Scientist: The target is the UPF0301 protein GX841_06335 from Bacteroidota, possibly a single domain of it: MRIQDLIIKHNALKPEKGRILIAEPFLPGEPFERSVVLICEHGPNGHLGFVLNKPIGFNLDEVVSTNEKIPKIPVYLGGPVAAKRLFYVHSLGSDIKGTIPVSDQLYMDGDLNQLLSLLAREESAKDKIRFFVGYSGWIAEQLEAEIREDSWLVGKIKPKEVFQSRSSTMWKKCLRQLGDKYSVWSKYPLIPSLN

The starting nanobody, numbered sequentially along its chain, is: QVQLVESGGGLVQAGASLRLSCAASGSINGNLLLSLGWYRQAPGKQRELVAAIYPLTRSINYADSVKGRFTISRDRAKNMVYLQMNSLKPEDTAVYYCNFEYTYDPPGSESWGQGTQVTVSS

Computed backbone of the complex, before any changes:
């Protein structure tokens, strides 16, 4: 291991829909501390994503009104913008009306009643969807600047991992998947040793 | 649009009990529940909160006049809200309304039932 491998530096991957942002170990500001953000919209006017690994401690059936008998599904804090609204990412198919493609097999939003009906009919569907309150947003060039400032690494994620990785380990796992050079971030203490 | 239908009202003697039910149905469009509960309005009076559940904080609030006598509960599987009213007093006479309030923008989006009459005779 070279000394330069110990310095926090962003990688060469570009942000795009379906890729992830992995927070540097000391990035401040809830909910971004040691966060993994899925990029769902990427364009010249700005970017939108959801923090994947910050559950807020309640289930969907607590916060919606539905006649469908849905399984218990945790809700996540996707980001600080529009924190009063429900958003979702899923791999339940392009046939859901109004769903927005993110990448191969990943979709954003769509007709919530169709999604709740599917969840009631098919237990396994709960493993192919994640619900959020709020989203993370960047204005034009802001994300690129944050990457240049070493706030984020850009990574890849399989659709299955979006829904099935444990929140408590996702940040470290995503770092290690980038290779040994970046795994050093996963070893930093959560609170710096000097106050 | 969520639709709300109340039932369980009636005429009872002071000291009696009643259970009000609110059946919710219909669809949501990405709205979260801010609150769900019961209000009441006596003739010539302003509508007042009786009891509410706040799902996002998991808290329950009761009007001071009903604390210890009334209990709100929710059956999520049946999409029902209940108000168990014990030790009823003539002052509890009112039309009782079920209300769901949503967090959606624009603020103040809500659903109301048409109400159910509760009359408590002395």
């Amino acid at each position: 291991m070279r000394i330069q491998d110990l310095i926090i530096k962003h990688n060469a991957l570009k942000p795009e829909k379906g890729r992830i942002l992995i927070a540097e170990p000391f990035l401040p500001g809830e909910p971004f501390e040691r966060s993994v953000v899925l990029i769902c919209e990427h364009g010249p006017n700005g970017h939108l994503g959801f923090v994947l690994n910050k559950p807020i401690g309640f289930n969907l059936d607590e916060v919606v009104s539905t006649n469908e008998k849905i399984p218990k599904i945790p809700v996540y804090l996707g980001g600080p913008v529009a924190a009063k609204r429900l958003f979702y990412v899923h791999s339940l198919g392009s046939d859901i009306k109004g769903t927005i493609p993110v990448s191969d097999q990943l979709y954003m939003d769509g007709d919530l009643n169709q999604l709740l009906s599917l969840l009631a009919r098919e237990e396994s569907a709960k493993d192919k969807i994640r619900f959020f309150v709020g989203y993370s947003g960047w204005i034009a060039e802001q994300l690129e600047a944050e990457i240049r400032e070493d706030s984020w690494l850009v990574g890849k994620i399989k659709p299955k991992e979006v829904f099935q990785s444990r929140s408590s380990t996702m940040w470290k796992k995503c770092l290690r998947q980038l290779g040994d050079k970046y795994s050093v971030w996963s070893k930093y203490p959560l609170i710096p040793s000097l106050n | 649009q969520v639709q709300l239908v109340e039932s369980g009202g009636g005429l009872v003697q002071a000291g009696a009990s009643l259970r009000l039910s609110c059946a919710a149905s219909g669809s949501i469009n990405g709205n979260l529940l801010l609150s769900l509960g019961w209000y009441r309005q006596a003739p010539g009076k302003q509508r007042e909160l009786v009891a509410a559940i706040y799902p996002l904080t998991r808290s329950i609030n009761y009007a001071d006049s009903v604390k210890g006598r009334f209990t709100i509960s929710r059956d999520r599987a049946k999409n029902m809200v209940y108000l168990q009213m014990n030790s009823l007093k003539p002052e509890d006479t009112a039309v009782y309304y079920c209300n769901f309030e949503y967090t959606y923008d624009p603020p103040g989006s809500e659903s109301w039932g048409q109400g159910t009459q509760v009359t408590v005779s002395s």

Colleague: Every structure and binding outcome here comes from prediction, and nothing is measured.

Scientist: In the binder's CDR1, Gly30 shares a backbone hydrogen bond with the target's Leu86. What does Gly30Pro do?

Colleague: The design ranks far lower and has no reliable pose. Proline lacks an amide hydrogen and restricts the backbone, while this spot may need glycine's flexibility and small size.

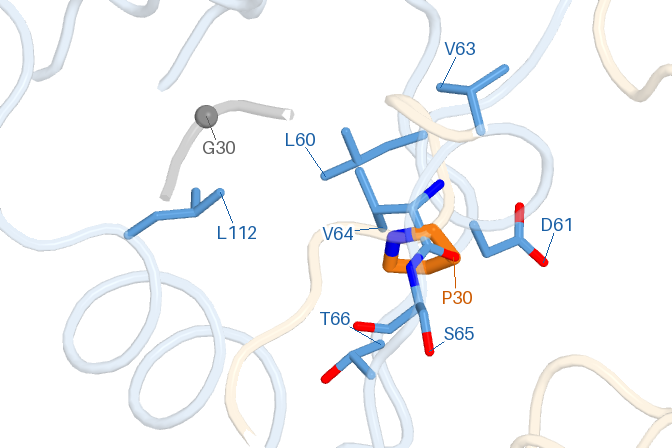
Gly30Pro on the parent's pose near target Val63, Val64 and Ser65, with the old side chain gray, the new one orange and target residues blue. These views use one predicted model apiece and draw its polar contacts as dashes; some don't hold up in repeat predictions, and the text doesn't count them.

Scientist: Binder Leu32 in CDR1 lies against target Val63, Lys84 and Leu86, and Tyr104 in CDR3 against target Arg85. How about Leu32Glu with Tyr104Asn?

Colleague: That pair is predicted to impair binding severely, leaving the placement uncertain. A charge beside valine and leucine could be costly, as could losing the aromatic ring, but the effects can't be separated.

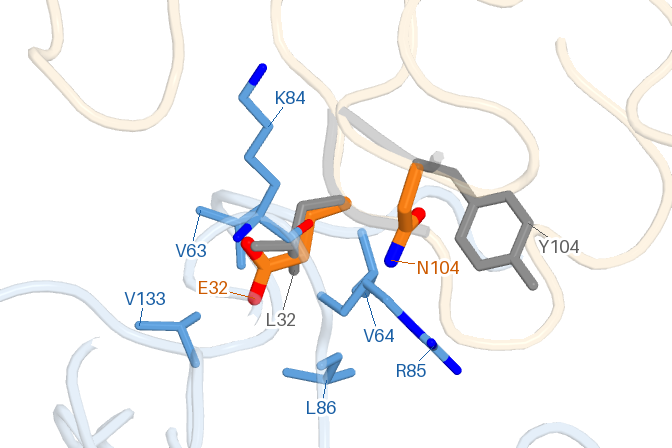
Leu32Glu and Tyr104Asn on the parent's pose, with target Val63, Lys84, Arg85 and Leu86.

Scientist: CDR1's Gly26 grazes target Asn67, and Ser27 grazes target Asn113. What about Gly26Ala with Ser27Asp?

Colleague: They are computed to be strongly unfavorable, with no dependable pose. Such faint contacts don't explain it; perhaps the loop changes shape.

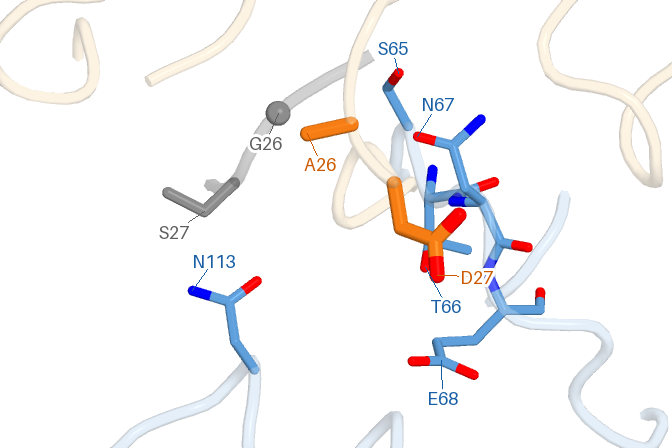
Gly26Ala and Ser27Asp on the parent's pose, near target Asn67 and Asn113.

Scientist: Thr57 in CDR2 makes no consistent contact with the target. How does Thr57Glu fare?

Colleague: It ranks higher and becomes the parent. Glu57 finds no lasting partner either, although binder Ile28 now reaches target Leu116. Any benefit is presumably indirect.

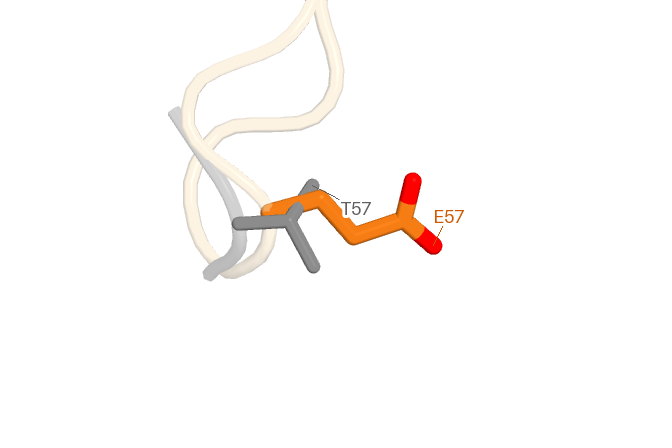
Thr57Glu, with no target residue close enough to draw.

Scientist: Binder Gly30 still has its backbone bond to target Leu86. What happens with Gly30Tyr?

Colleague: The design is predicted to bind much more weakly, and its position is unresolved. Tyrosine keeps the amide hydrogen that proline lacks, so the likelier common problem is too little room or backbone freedom.

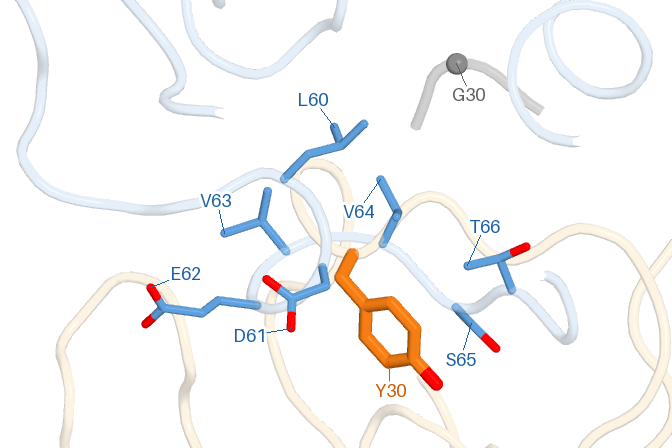
Gly30Tyr on the parent's pose, near target Val63, Val64 and Ser65.

Scientist: Leu33 in CDR1 bonds backbone to backbone with target Val63 and nestles against target Val63, Val64 and Ser65. And Leu33Pro?

Colleague: It ranks far below the parent, without a trustworthy pose. Proline probably spoils both the backbone pairing and the side chain's fit.

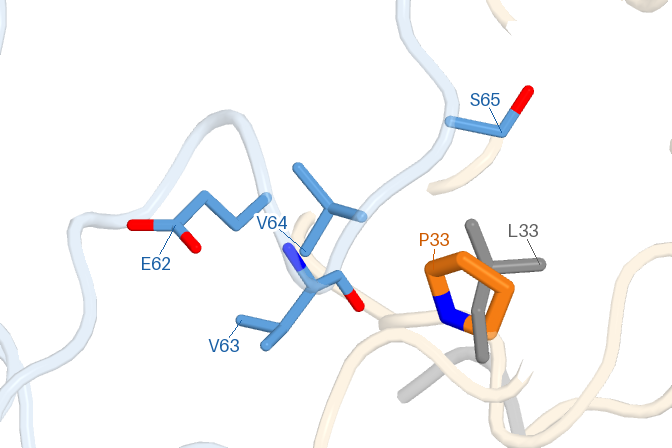
Leu33Pro on the parent's pose, with target Val63, Val64 and Ser65.

Scientist: In CDR3, Thr103 rests on target Lys84 and hydrogen bonds to its backbone, while Tyr104 now only brushes target Arg85. What do Thr103Leu and Tyr104His give?

Colleague: Together they are predicted to impair binding greatly, and no clear pose emerges. Leucine has no hydroxyl for that bond, which may matter, but the histidine could also contribute.

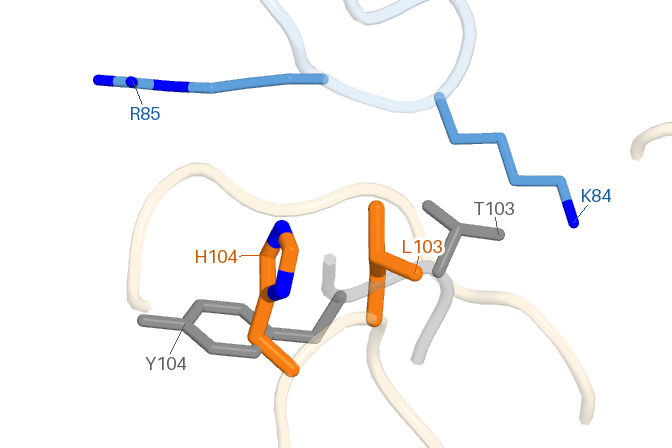
Thr103Leu and Tyr104His, with target Lys84 and Arg85.

Scientist: Pro55 in CDR2 lightly touches target Phe58 and Glu62. How does Pro55Ala compare?

Colleague: It is computed to be very unfavorable, and the binder has no assured placement. The contacts seem too slight to account for that, so the ring may be holding CDR2 in shape.

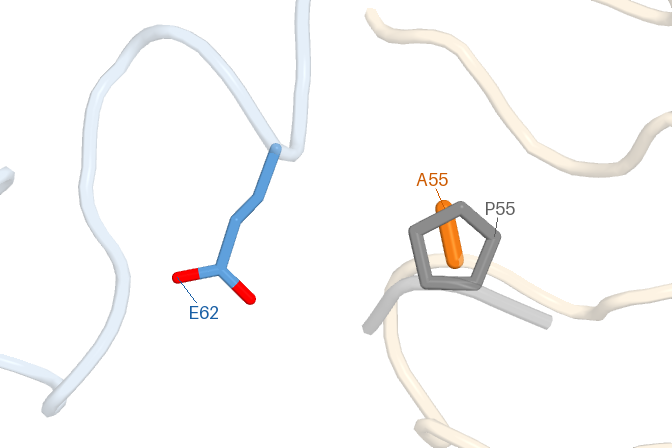
Pro55Ala, with target Glu62.

Scientist: Phe100 in CDR3 sits against target Ser65. What comes of Phe100Thr?

Colleague: The ranking falls sharply, with no credible pose. Threonine is much smaller and might leave a gap against the target or weaken support for the binder's own loops.

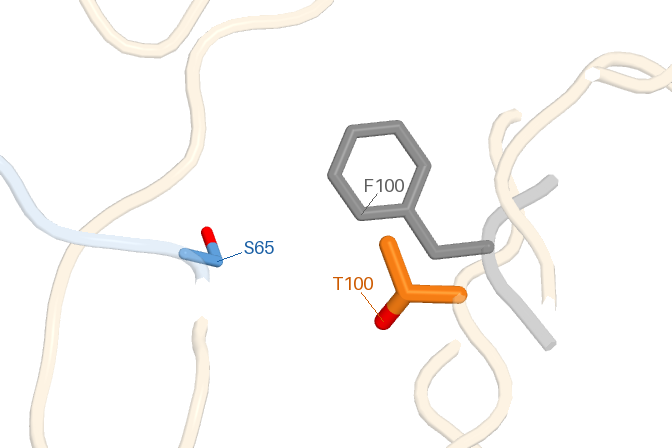
Phe100Thr, with target Ser65.

Scientist: Consider Leu33Tyr with Thr103Gln, where the binder's leucine meets target Val63 through Ser65 and its threonine bonds to the backbone of target Lys84.

Colleague: This design is predicted to bind far more weakly, and its pose is in doubt. Tyrosine may be too bulky and glutamine too long. Neither swap is isolated, though every design changing either position suggests a demanding fit.

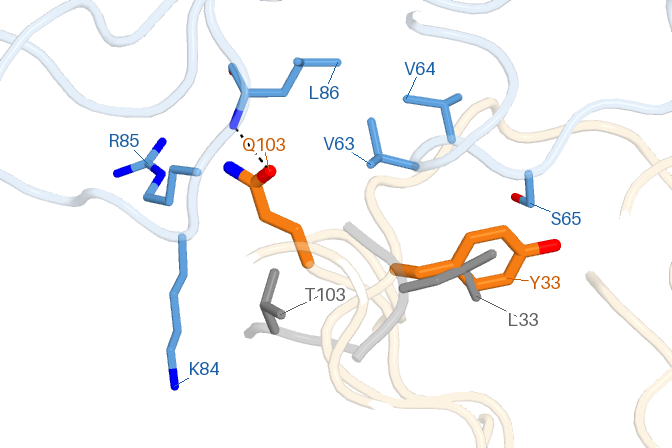
Leu33Tyr and Thr103Gln, with target Val63, Val64, Ser65 and Lys84.

Scientist: What about Gly26Arg alone, at the binder glycine that skims target Asn67?

Colleague: It ranks much lower and yields no convincing pose. The design containing alanine here also suffers, so the loop may need a backbone shape that glycine adopts most easily.

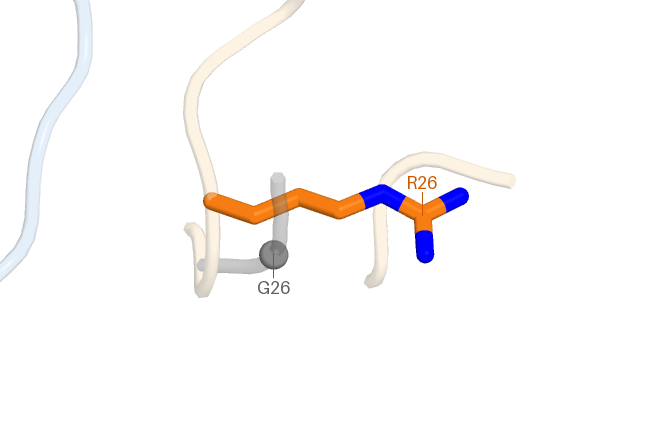
Gly26Arg, with no target residue near enough to draw.

Scientist: Neither Asn31 in CDR1 nor Gly108 in CDR3 keeps a regular target contact. What do Asn31Leu and Gly108Glu do?

Colleague: They are predicted to improve binding, and this design becomes the parent. The pose shifts: Leu31 pairs its backbone with target Ser65, and Glu108 forms a salt bridge with target Lys84. Binder Ile28 gains a backbone bond to target Ser65, and binder Asn29 rests on target Asn67 and bonds to its backbone. In exchange, binder Ala24 loses its bond to target Asn67, and Ile28 lets go of target Leu112 and Asn113. Better backbone pairing and complementary charge could both help, so neither swap gets sole credit.

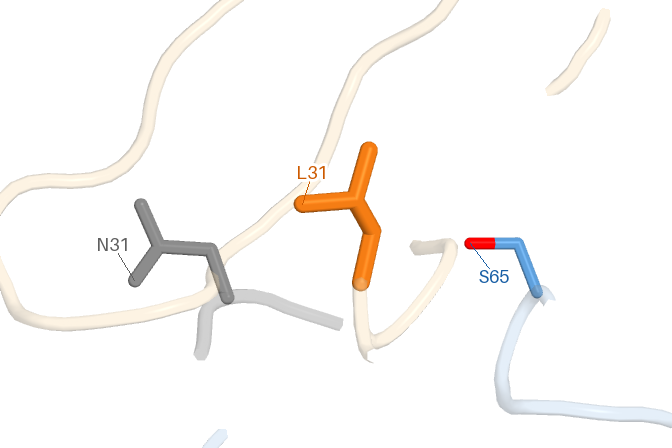
Asn31Leu beside target Ser65, with the old binder laid onto the new pose.

Scientist: Arg58 in CDR2 forms a salt bridge with target Glu62, bonds to the backbone of target Gly57 and leans on target Phe58. How does Arg58Ala do?

Colleague: It ranks lower than the parent. Ala58 still touches Phe58, but the salt bridge and hydrogen bond are gone, suggesting that arginine's charged tip is useful beside the acidic Glu62.

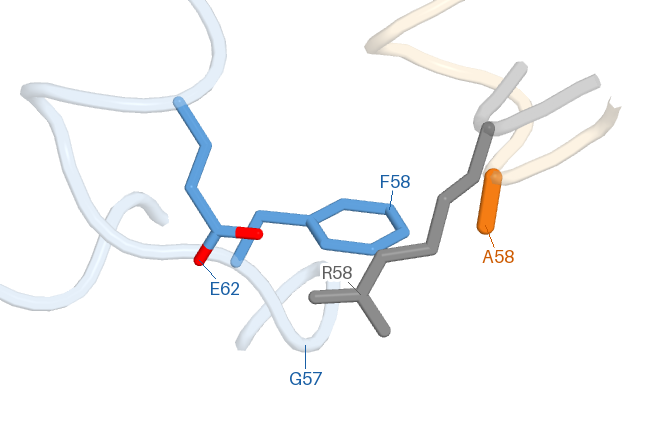
Arg58Ala, with target Gly57, Phe58 and Glu62.

Scientist: Leu56, also in CDR2, lies against target Val63. And Leu56His?

Colleague: That is computed to be highly unfavorable, with the binder's placement unsettled. A polar ring is probably a poor substitute for leucine against this nonpolar side chain.

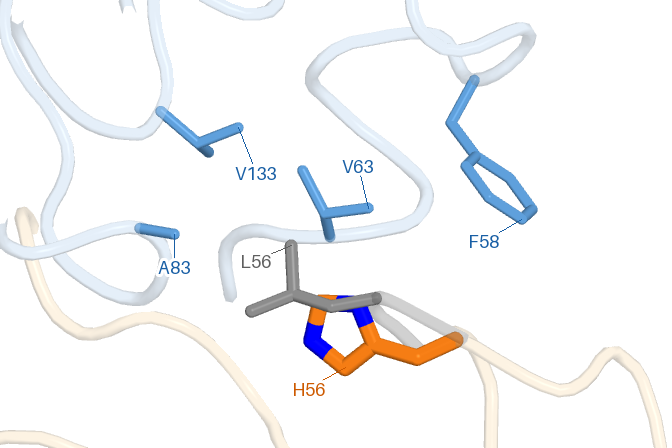
Leu56His, with target Phe58, Val63, Ala83 and Val133.

Scientist: Pro106 in CDR3 rests against target Arg85. What is the effect of Pro106Gly?

Colleague: The design is predicted to bind more tightly, so the swap stays. Gly106 has no persistent target contact, but binder Leu32 picks up contact with target Leu86. A more flexible CDR3 may let its neighbors settle, though the contacts don't establish that.

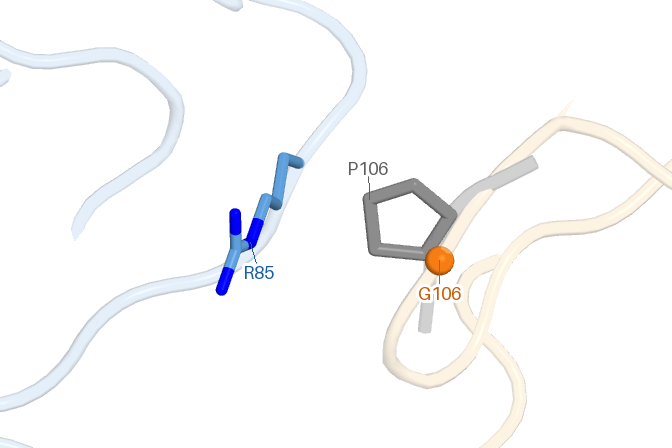
Pro106Gly, with target Arg85.

Scientist: Which design comes out best overall?

Colleague: That one, carrying Asn31Leu, Thr57Glu, Pro106Gly and Gly108Glu. It ranks far above the start, although confidence in its predicted interface is only moderate.

Its sequence is: QVQLVESGGGLVQAGASLRLSCAASGSINGLLLLSLGWYRQAPGKQRELVAAIYPLERSINYADSVKGRFTISRDRAKNMVYLQMNSLKPEDTAVYYCNFEYTYDGPESESWGQGTQVTVSS

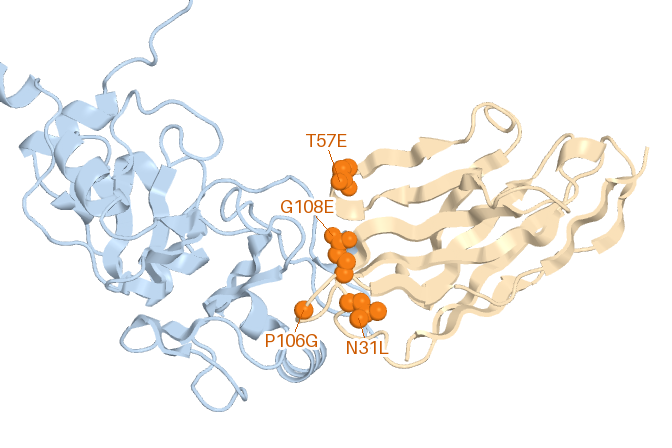
The whole final complex, with the target pale blue, the binder pale orange and side chains that differ from the start as orange spheres.

Scientist: So what does this target want from a binder?

Colleague: The predictions favor a CDR1 that pairs its backbone with the target: binder Gly30 and Leu31 with target Ser65, and binder Leu33 with target Val63. They favor nonpolar side chains around Val63, supplied by binder Leu32, Leu33, Pro55 and Leu56. Charges are best matched, with binder Arg58 and framework Arg76 facing target Glu62, and binder Glu108 facing target Lys84, whose backbone also bonds to binder Thr103.

They also favor keeping the binder's glycines at 26 and 30, its proline at 55 and its aromatic rings at 100 and 104, though the evidence for 104 comes only from paired swaps. Avoid proline in the pairing stretch of CDR1, and polar or charged replacements for the leucines around target Val63. The room for change appears at binder positions 31, 57, 106 and 108, where the original residues contact the target little or not at all, but a faint contact alone does not make a position safe to swap.